# Mutating a minibinder against a loop surface of a Mycobacteriaceae cupin

The surface covered by the binder on its target, a Cupin 2 domain-containing protein from Mycobacteriaceae, consisted almost entirely of loops. Rich in proline, glycine and alanine, it offered small nonpolar patches and accessible backbone groups.

Target sequence: MTRRIFTAVVAAALPLVGAGGAQATPAEGDVVRTDLAKGTTDVPVSIVTTDGVASALLVQSLLIKPGASSGWHTHPGTEFSAIKAGSVAVQTGPGCDITEYVAGQAVFIPAGMPHRVDNDSAHDAEVIVTYTVPADAPVRGDAPDVCAPA

Starting sequence of the 83-residue minibinder: SELSEEQLEKFNKALAKYFRKTKEILKNSKDEKLRKKYAWTVKALFNAFKDAFDKEVLKLAKEIAEASGMEEMGSQAEALLKQ

Modelled complex:
């Protein structure tokens, strides 16, 4: 007979509050916060990661020159991006709608959705992109142009 | 939001073409990075859209799963083909 004894350590975190009620605890020490970019979506989003496997989080800053295109591609996980500067046009399949996004907006692209990103303007576009993909997956794969004429 | 029959047919046609190319790459290429990228693209498309695949695309997905060792995709494609 093997017995496993678990020692529970109760750590009491005392809030740094005065008399008069419960408050959130203040930050402790030196914490410096700098925003990289902020964007809002034009629709509600739900983010679901791959069940039962490790994920990789990749964060990139993209500079997309006038007339440049990502080409058609997909990711095995979610892409969630904030437009920092300029504008981009995003086309997703199979619906094939094209949506323009400008600074202060966010783009959410579900796992597996074929898409392309174009800078059709005369100005640079800057995008802070996050990917959440299975840890052993390639972050990006080329995808067919699912919107080409038949 | 809902796709027309014409949009679904177009989508499946593009997928079938890409999946046939993926089979060719998995059969003929020795570039393991290229093989992995193509197989993972098929897996990503399958996980997102398998309920919209026609029977040809499902069969191709099953064959790719067998060639790439993606057992869960293979089992799911087989189950969908039997519906």
């Amino acid at each position: 007979m093997t017995r496993r004894i678990f020692t529970a350590v109760v750590a009491a975190a005392l809030p740094l509050v005065g008399a008069g009620g419960a408050q959130a605890t203040p930050a402790e020490g030196d914490v410096v916060r700098t925003d990289l970019a902020k964007g809002t979506t034009d629709v509600p989003v739900s983010i679901v990661t791959t069940d039962g496997v490790a994920s990789a989080l990749l964060v990139q800053s993209l500079l997309i020159k006038p007339g440049a295109s990502s080409g058609w591609h997909t990711h095995p996980g979610t892409e969630f991006s904030a437009i920092k500067a300029g504008s981009v046009a995003v086309q997703t399949g199979p619906g094939c709608d094209i949506t323009e996004y400008v600074a202060g907006q966010a783009v959410f692209i579900p796992a597996g959705m074929p898409h392309r990103v174009d800078n059709d303007s005369a100005h640079d576009a800057e995008v802070i992109v996050t990917y959440t993909v299975p840890a052993d997956a390639p972050v990006r794969g080329d995808a067919p142009d699912v919107c080409a004429p038949a | 939001s809902e796709l027309s029959e014409e949009q679904l047919e177009k989508f499946n046609k593009a997928l079938a073409k890409y999946f046939r190319k993926t089979k060719e790459i998995l059969k003929n290429s020795k570039d393991e990075k290229l093989r992995k990228k193509y197989a993972w693209t098929v897996k990503a498309l399958f996980n997102a859209f398998k309920d919209a695949f026609d029977k040809e695309v499902l069969k191709l997905a099953k064959e790719i799963a067998e060639a790439s060792g993606m057992e869960e995709m293979g089992s799911q494609a087989e189950a969908l083909l039997k519906q």

All structures and binding effects described here were computed, and none was measured.

Initially, the binder's first helix lay along target residues Asp142 to Ala148, while its second met target Thr74, Pro76, Gly112 to Pro114 and the stretch around Pro138. Binder Leu3, Phe11 and Phe49 converged on target Pro94. Each round introduced mutations into the best design so far and was judged against it.

1. Ala48→Ile/Phe49→Asn gave a large predicted loss and was discarded. In the second helix, Phe49 had rested against target Pro94, Met113 and Pro114, a patch that the small, polar asparagine only grazed. Ile48 reached beyond target Gly112 to Pro110 and Met113, but binder Ala44 lost contact with target Pro76. The added bulk apparently could not replace the aromatic packing, and may itself have disturbed the fit.

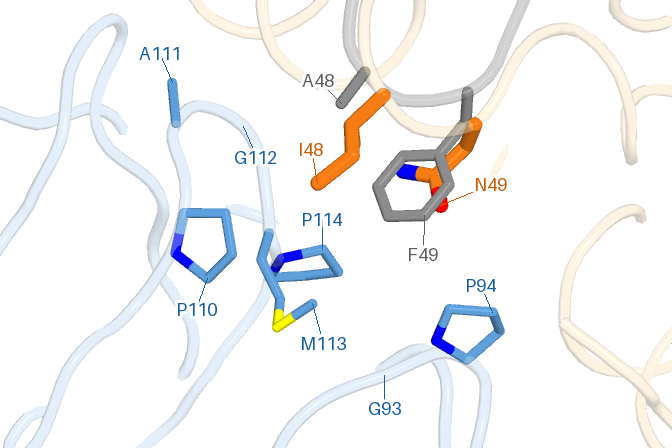
Ala48→Ile and Phe49→Asn near target Pro94 and Pro110 to Pro114, with old side chains in gray, new ones in orange and target residues in blue. Each close-up shows one of several predicted models, with close polar atoms joined by dashes; the description keeps to bonds found in a majority of the models.

2. Tyr18→Asp/Ala44→Leu ranked far lower than the starting design. Tyr18, in the first helix, had hydrogen-bonded to the backbone of target Asp142 and covered Ala143 and Pro144, whereas aspartate kept only Pro144. Leu44 added target Thr74 and His75 to its Pro76 contact. Binder Lys37 gained a salt bridge to target Asp142, but binder Lys10 and Lys36 lost backbone hydrogen bonds. The missing ring or crowding at position 44 could have been responsible.

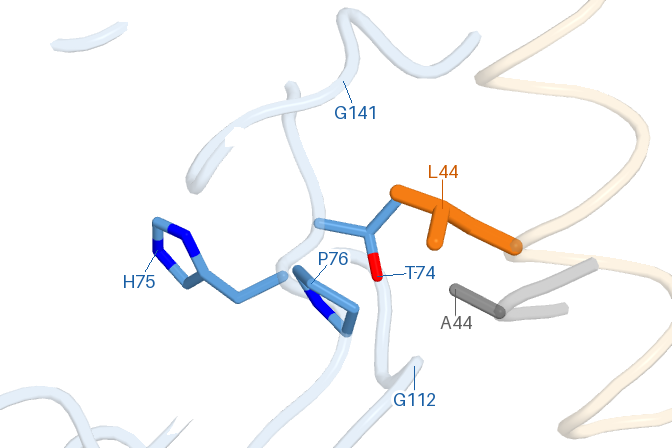
Ala44→Leu beside target Thr74, His75 and Pro76.

3. Ala14→Tyr/Phe49→Leu was expected to reduce affinity. Tyr14 kept alanine's contact with target Val146 and bonded to the backbone of Ala148 and Pro149. However, binder Lys10, a helical turn away, lost its packing against target Cys147 and Ala148 and its bond to Cys147, suggesting competition for space. Leu49 retained phenylalanine's partners, though with a smaller side chain.

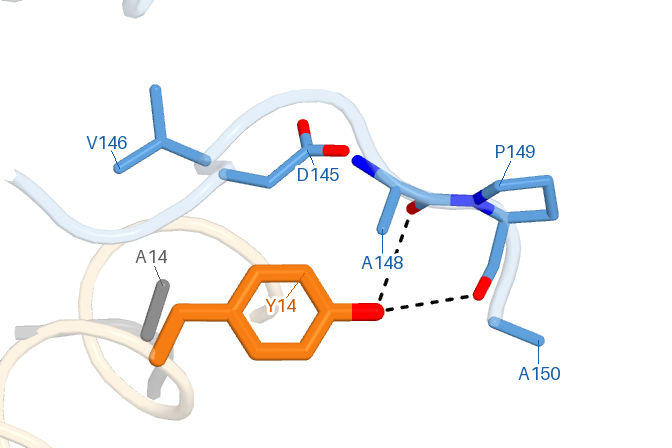
Ala14→Tyr alongside target Val146, Ala148 and Pro149.

4. With Leu3→Gln/Leu15→Lys came a large predicted loss. Leu3, in the binder's opening loop, had packed against target Pro94, and Leu15 in the first helix had just brushed target Pro144. The variant could not be placed reliably on the target, leaving its contacts unknown. Replacing the leucines with polar residues may have weakened either the interface or the binder's own packing.

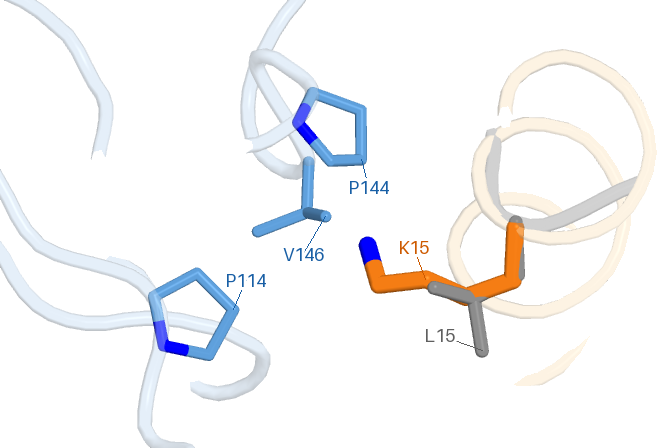
Leu15→Lys near target Pro114, Pro144 and Val146, with the variant superimposed on the earlier design's pose.

5. Lys10→Tyr/Leu45→Ile ranked higher and became the best design so far. Lys10 had bonded to the backbone of target Cys147 and Ala148; tyrosine gave up those bonds and lay along the whole stretch from Val146 to Pro149. In the second helix, Ile45 lost leucine's packing against target Pro114 and made only glancing contacts. A broad ring plausibly suited the nonpolar terminal loop, although neither mutation was tested alone.

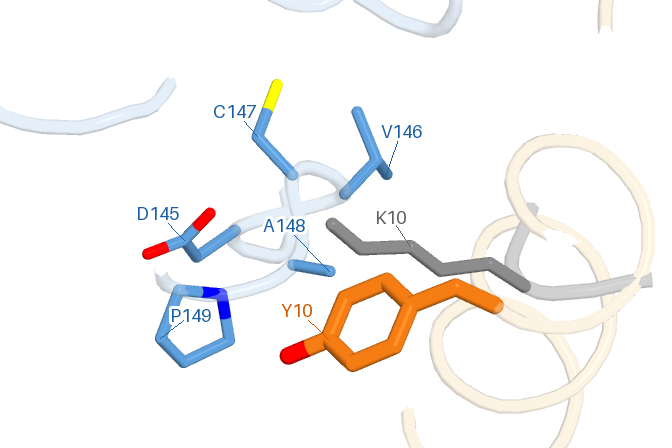
Lys10→Tyr against target Val146 to Pro149.

6. Phe11→Val/Ala14→Ile was expected to reduce affinity sharply. Phe11 had bridged target Pro94 and Val146 from the first helix, with binder Ala14 also meeting that valine. No dependable pose emerged for the variant. Shrinking one side chain and enlarging its neighbour may have spoiled the fit, and both replacements were β-branched, a shape less favorable in helices.

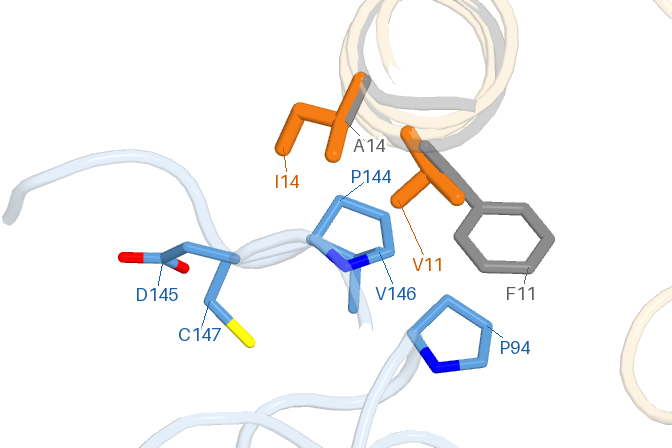
Phe11→Val and Ala14→Ile near target Pro94 and Val146, overlaid on the earlier design's pose.

7. Tyr18→Val/Phe49→Glu ranked far lower. Val18 kept target Pro144 but lost Asp142 and Ala143, while Glu49 kept target Pro114 but lost Pro94 and Met113. New packing by binder Ala14, Leu15 and Ile45 did not compensate. Removing both rings and bringing a charge to a nonpolar patch were the likely costs.

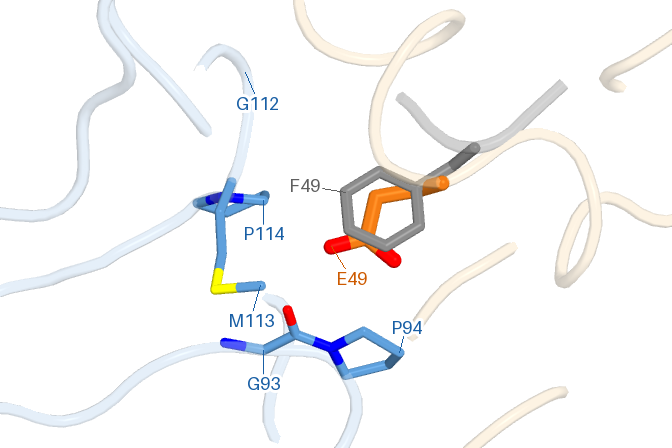
Phe49→Glu facing target Pro94, Met113 and Pro114.

8. Lys37→Asn/Tyr38→Lys produced a predicted gain, and both mutations were carried forward. In the second helix, Lys37 had leaned on target Pro138, whereas Asn37 hydrogen-bonded to the backbone of target Arg140. Tyr38 had made no persistent contact, and Lys38 only skimmed target Asp142. The short amide may have suited the accessible backbone, though a positive charge near the aspartate could also have helped.

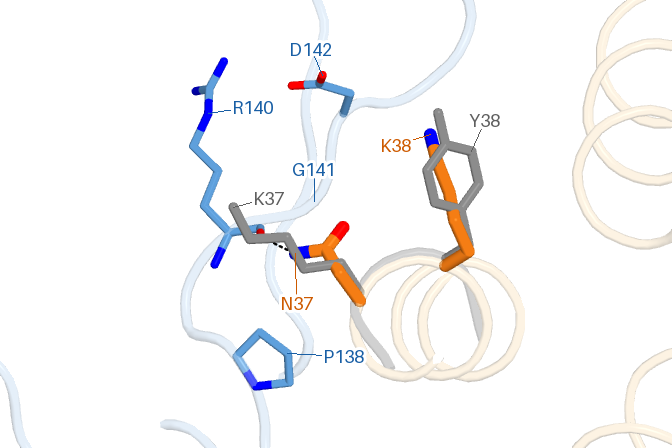
Lys37→Asn and Tyr38→Lys near target Pro138, Arg140 and Asp142.

9. Tyr10→His/Phe49→His ranked lower than the design from round 8. His10 bonded to the backbone of target Ala148 and shifted toward Ala150, leaving Val146 and Cys147. His49 bonded to the backbone of target Gly112 but gave up the packing on Pro94, Met113 and Pro114. The new hydrogen bonds seemed a poor exchange for nonpolar coverage.

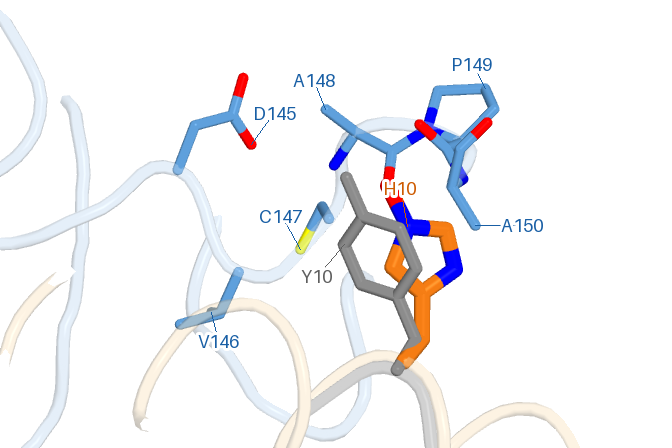
Tyr10→His along target Val146 to Ala150.

10. For Leu3→Asp/Asn37→His, the predicted loss was large. Asp3 made no lasting contact where leucine had met target Pro94, consistent with a carboxylate being ill suited to a proline ring. His37 rested on target Pro138 and lacked the bond to Arg140. Either change could have mattered, although round 4 had also paired a polar residue at position 3 with a steep fall.

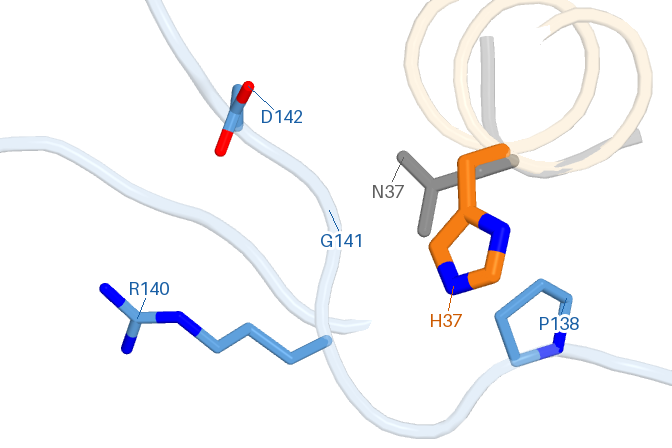
Asn37→His beside target Pro138 and Arg140.

11. Phe11→Ile/Tyr18→Phe was expected to reduce affinity. Ile11 still met target Pro94 but no longer reached Val146, which also lost contact with binder Ala14. Phe18 stayed on target Ala143 and Pro144 but, lacking the hydroxyl, released Asp142. The first helix thus appeared less well seated at both places.

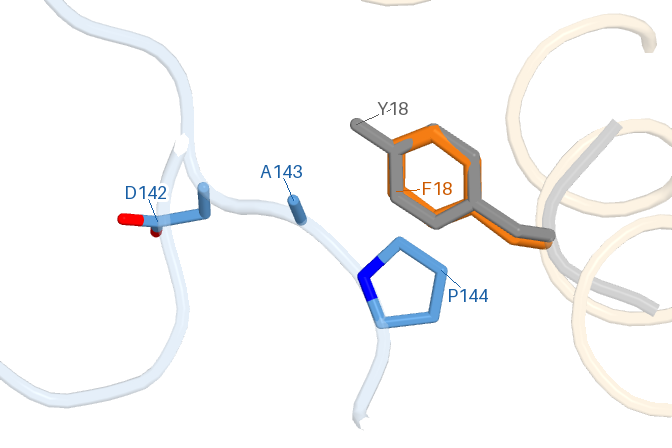
Tyr18→Phe next to target Asp142, Ala143 and Pro144.

12. Gln7→Arg/Phe11→Ile brought a predicted loss. Gln7, in the first helix, had bonded to the backbone of target Gly95; arginine bonded to that of Val146 instead and lay against Cys147. Binder Ile11 and Ala14 again lost target Val146. This recurrence suggested that isoleucine was too short to span the loops as phenylalanine had, though it was never tested alone.

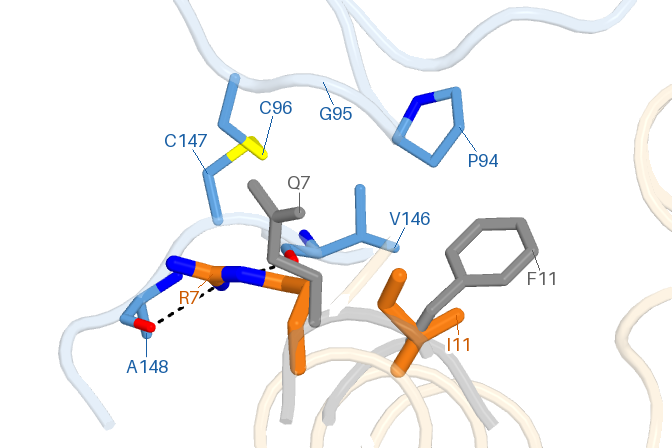
Gln7→Arg and Phe11→Ile among target Pro94, Gly95, Val146 and Cys147.

13. Tyr10→Phe/Lys36→Leu ranked lower. Phe10 kept target Cys147 to Pro149 but lost Val146. In the second helix, Leu36 preserved lysine's packing against target Pro138 but not its bond to the backbone of Asp136. Tyrosine's extra reach or lysine's polar tip may have been useful, and this pairing could not distinguish them.

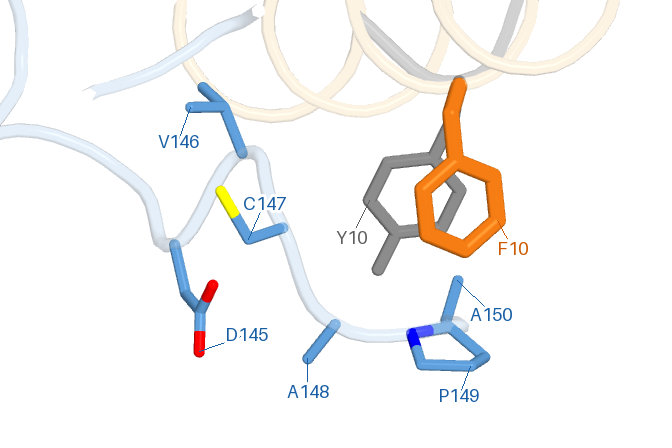
Tyr10→Phe beside target Val146 to Pro149.

14. Leu15→Met/Ala44→Asn resulted in a predicted loss. Met15 settled against target Pro144, which leucine had only grazed, and Asn44 kept alanine's contact with target Pro76. Binder Ile45 gained target Thr74, but binder Tyr18 lost target Ala143 and its bond to Asp142. Contacts at the mutated positions did not explain the result, which may have reflected a shift in fit.

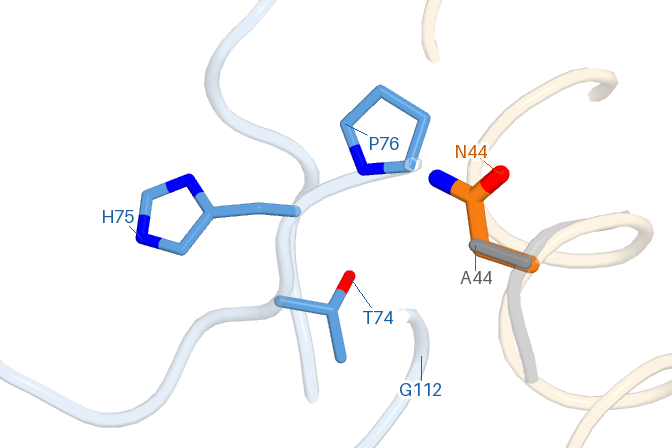
Ala44→Asn near target Thr74, His75 and Pro76.

15. Thr41→Arg/Ala48→Trp was expected to reduce affinity greatly. These small residues of the second helix had sat against target Gly141 and Gly112, respectively. Contact with glycine implies a close approach to the backbone, so the much larger replacements may have had no room. The modelled complex was too uncertain to show new contacts.

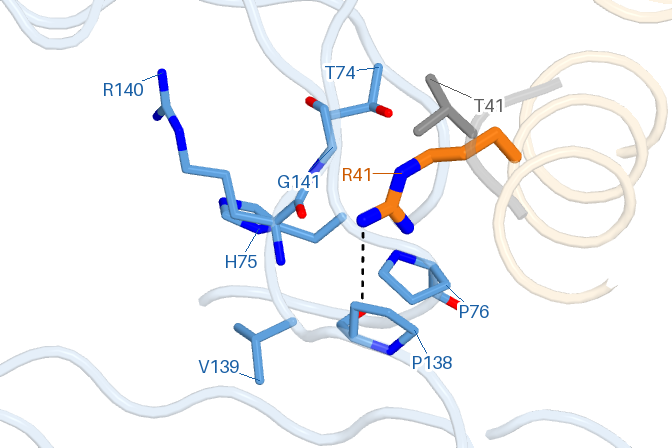
Thr41→Arg near target Thr74 to Pro76 and Pro138 to Gly141.

16. Ala44→Glu/Ala48→Met ranked far lower. Glu44 and Met48 met target Pro76 and Gly112, just as the alanines had, while binder Lys36 lost its packing on target Pro138. So small a change in contacts hardly explained the size of the fall. Extra bulk or a partly buried charge were possible causes.

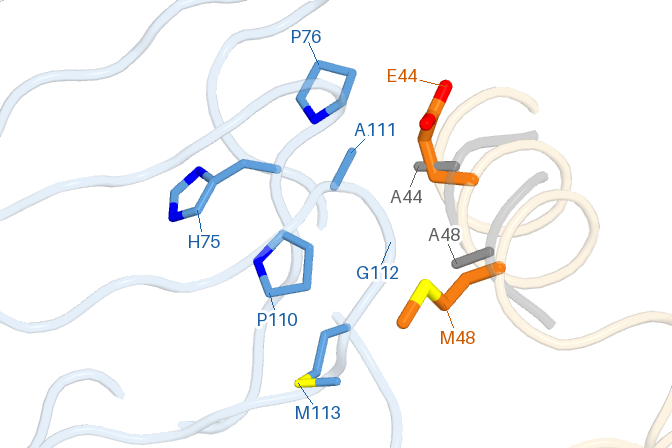
Ala44→Glu and Ala48→Met opposite target Pro76 and Gly112.

17. Tyr18→Phe/Lys36→Phe left predicted affinity essentially unchanged and was not adopted. Phe18 kept target Ala143 and Pro144, and Phe36 kept target Pro138, but the backbone bonds to Asp142 and Asp136 disappeared. Those bonds were perhaps dispensable, unless the new ring at position 36 offset their loss. The result also pointed toward Phe11→Ile as the likelier cost in round 11.

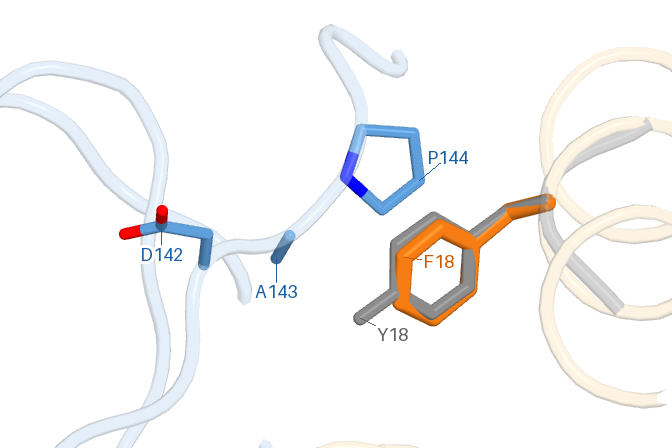
Tyr18→Phe against target Asp142 to Pro144.

The best design overall carried Lys10→Tyr/Lys37→Asn/Tyr38→Lys/Leu45→Ile, from rounds 5 and 8. It ranked far higher than the starting design, and its interface was predicted with confidence.

Final sequence: SELSEEQLEYFNKALAKYFRKTKEILKNSKDEKLRKNKAWTVKAIFNAFKDAFDKEVLKLAKEIAEASGMEEMGSQAEALLKQ

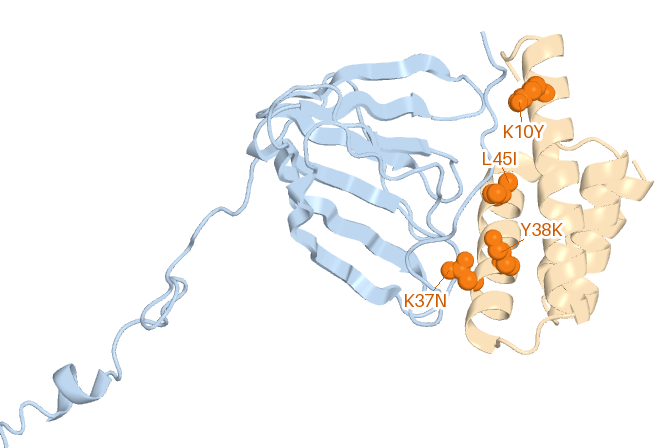
The whole final complex, with the target in pale blue, the binder in pale orange and the side chains that differ from the start as orange spheres.

Against this target, the predictions favored broad nonpolar side chains laid over the proline-rich loops. Binder Leu3, Phe11 and Phe49 gathered around target Pro94, with Phe11 extending to target Val146 and Phe49 to target Met113 and Pro114. Binder Tyr10 covered target Val146 to Pro149, and an aromatic ring at binder position 18 covered target Ala143 and Pro144, its hydroxyl seemingly less important. Binder Trp40 spanned target Pro76, Pro134 and Asp136 to Pro138, but was never varied.

The favored polar contacts were to the target's backbone, from binder Gln7 to Gly95 and binder Asn37 to Arg140. Binder Lys38 and Ile45 accompanied predicted gains with little direct contact. The predictions also favored keeping binder positions 14, 41, 44 and 48 small. They disfavored bulk at those sites, polar replacements at positions 3 and 49, and loss of the rings at 11, 18 and 49. Because every mutation was tested in a pair, each of these positional preferences remained an inference.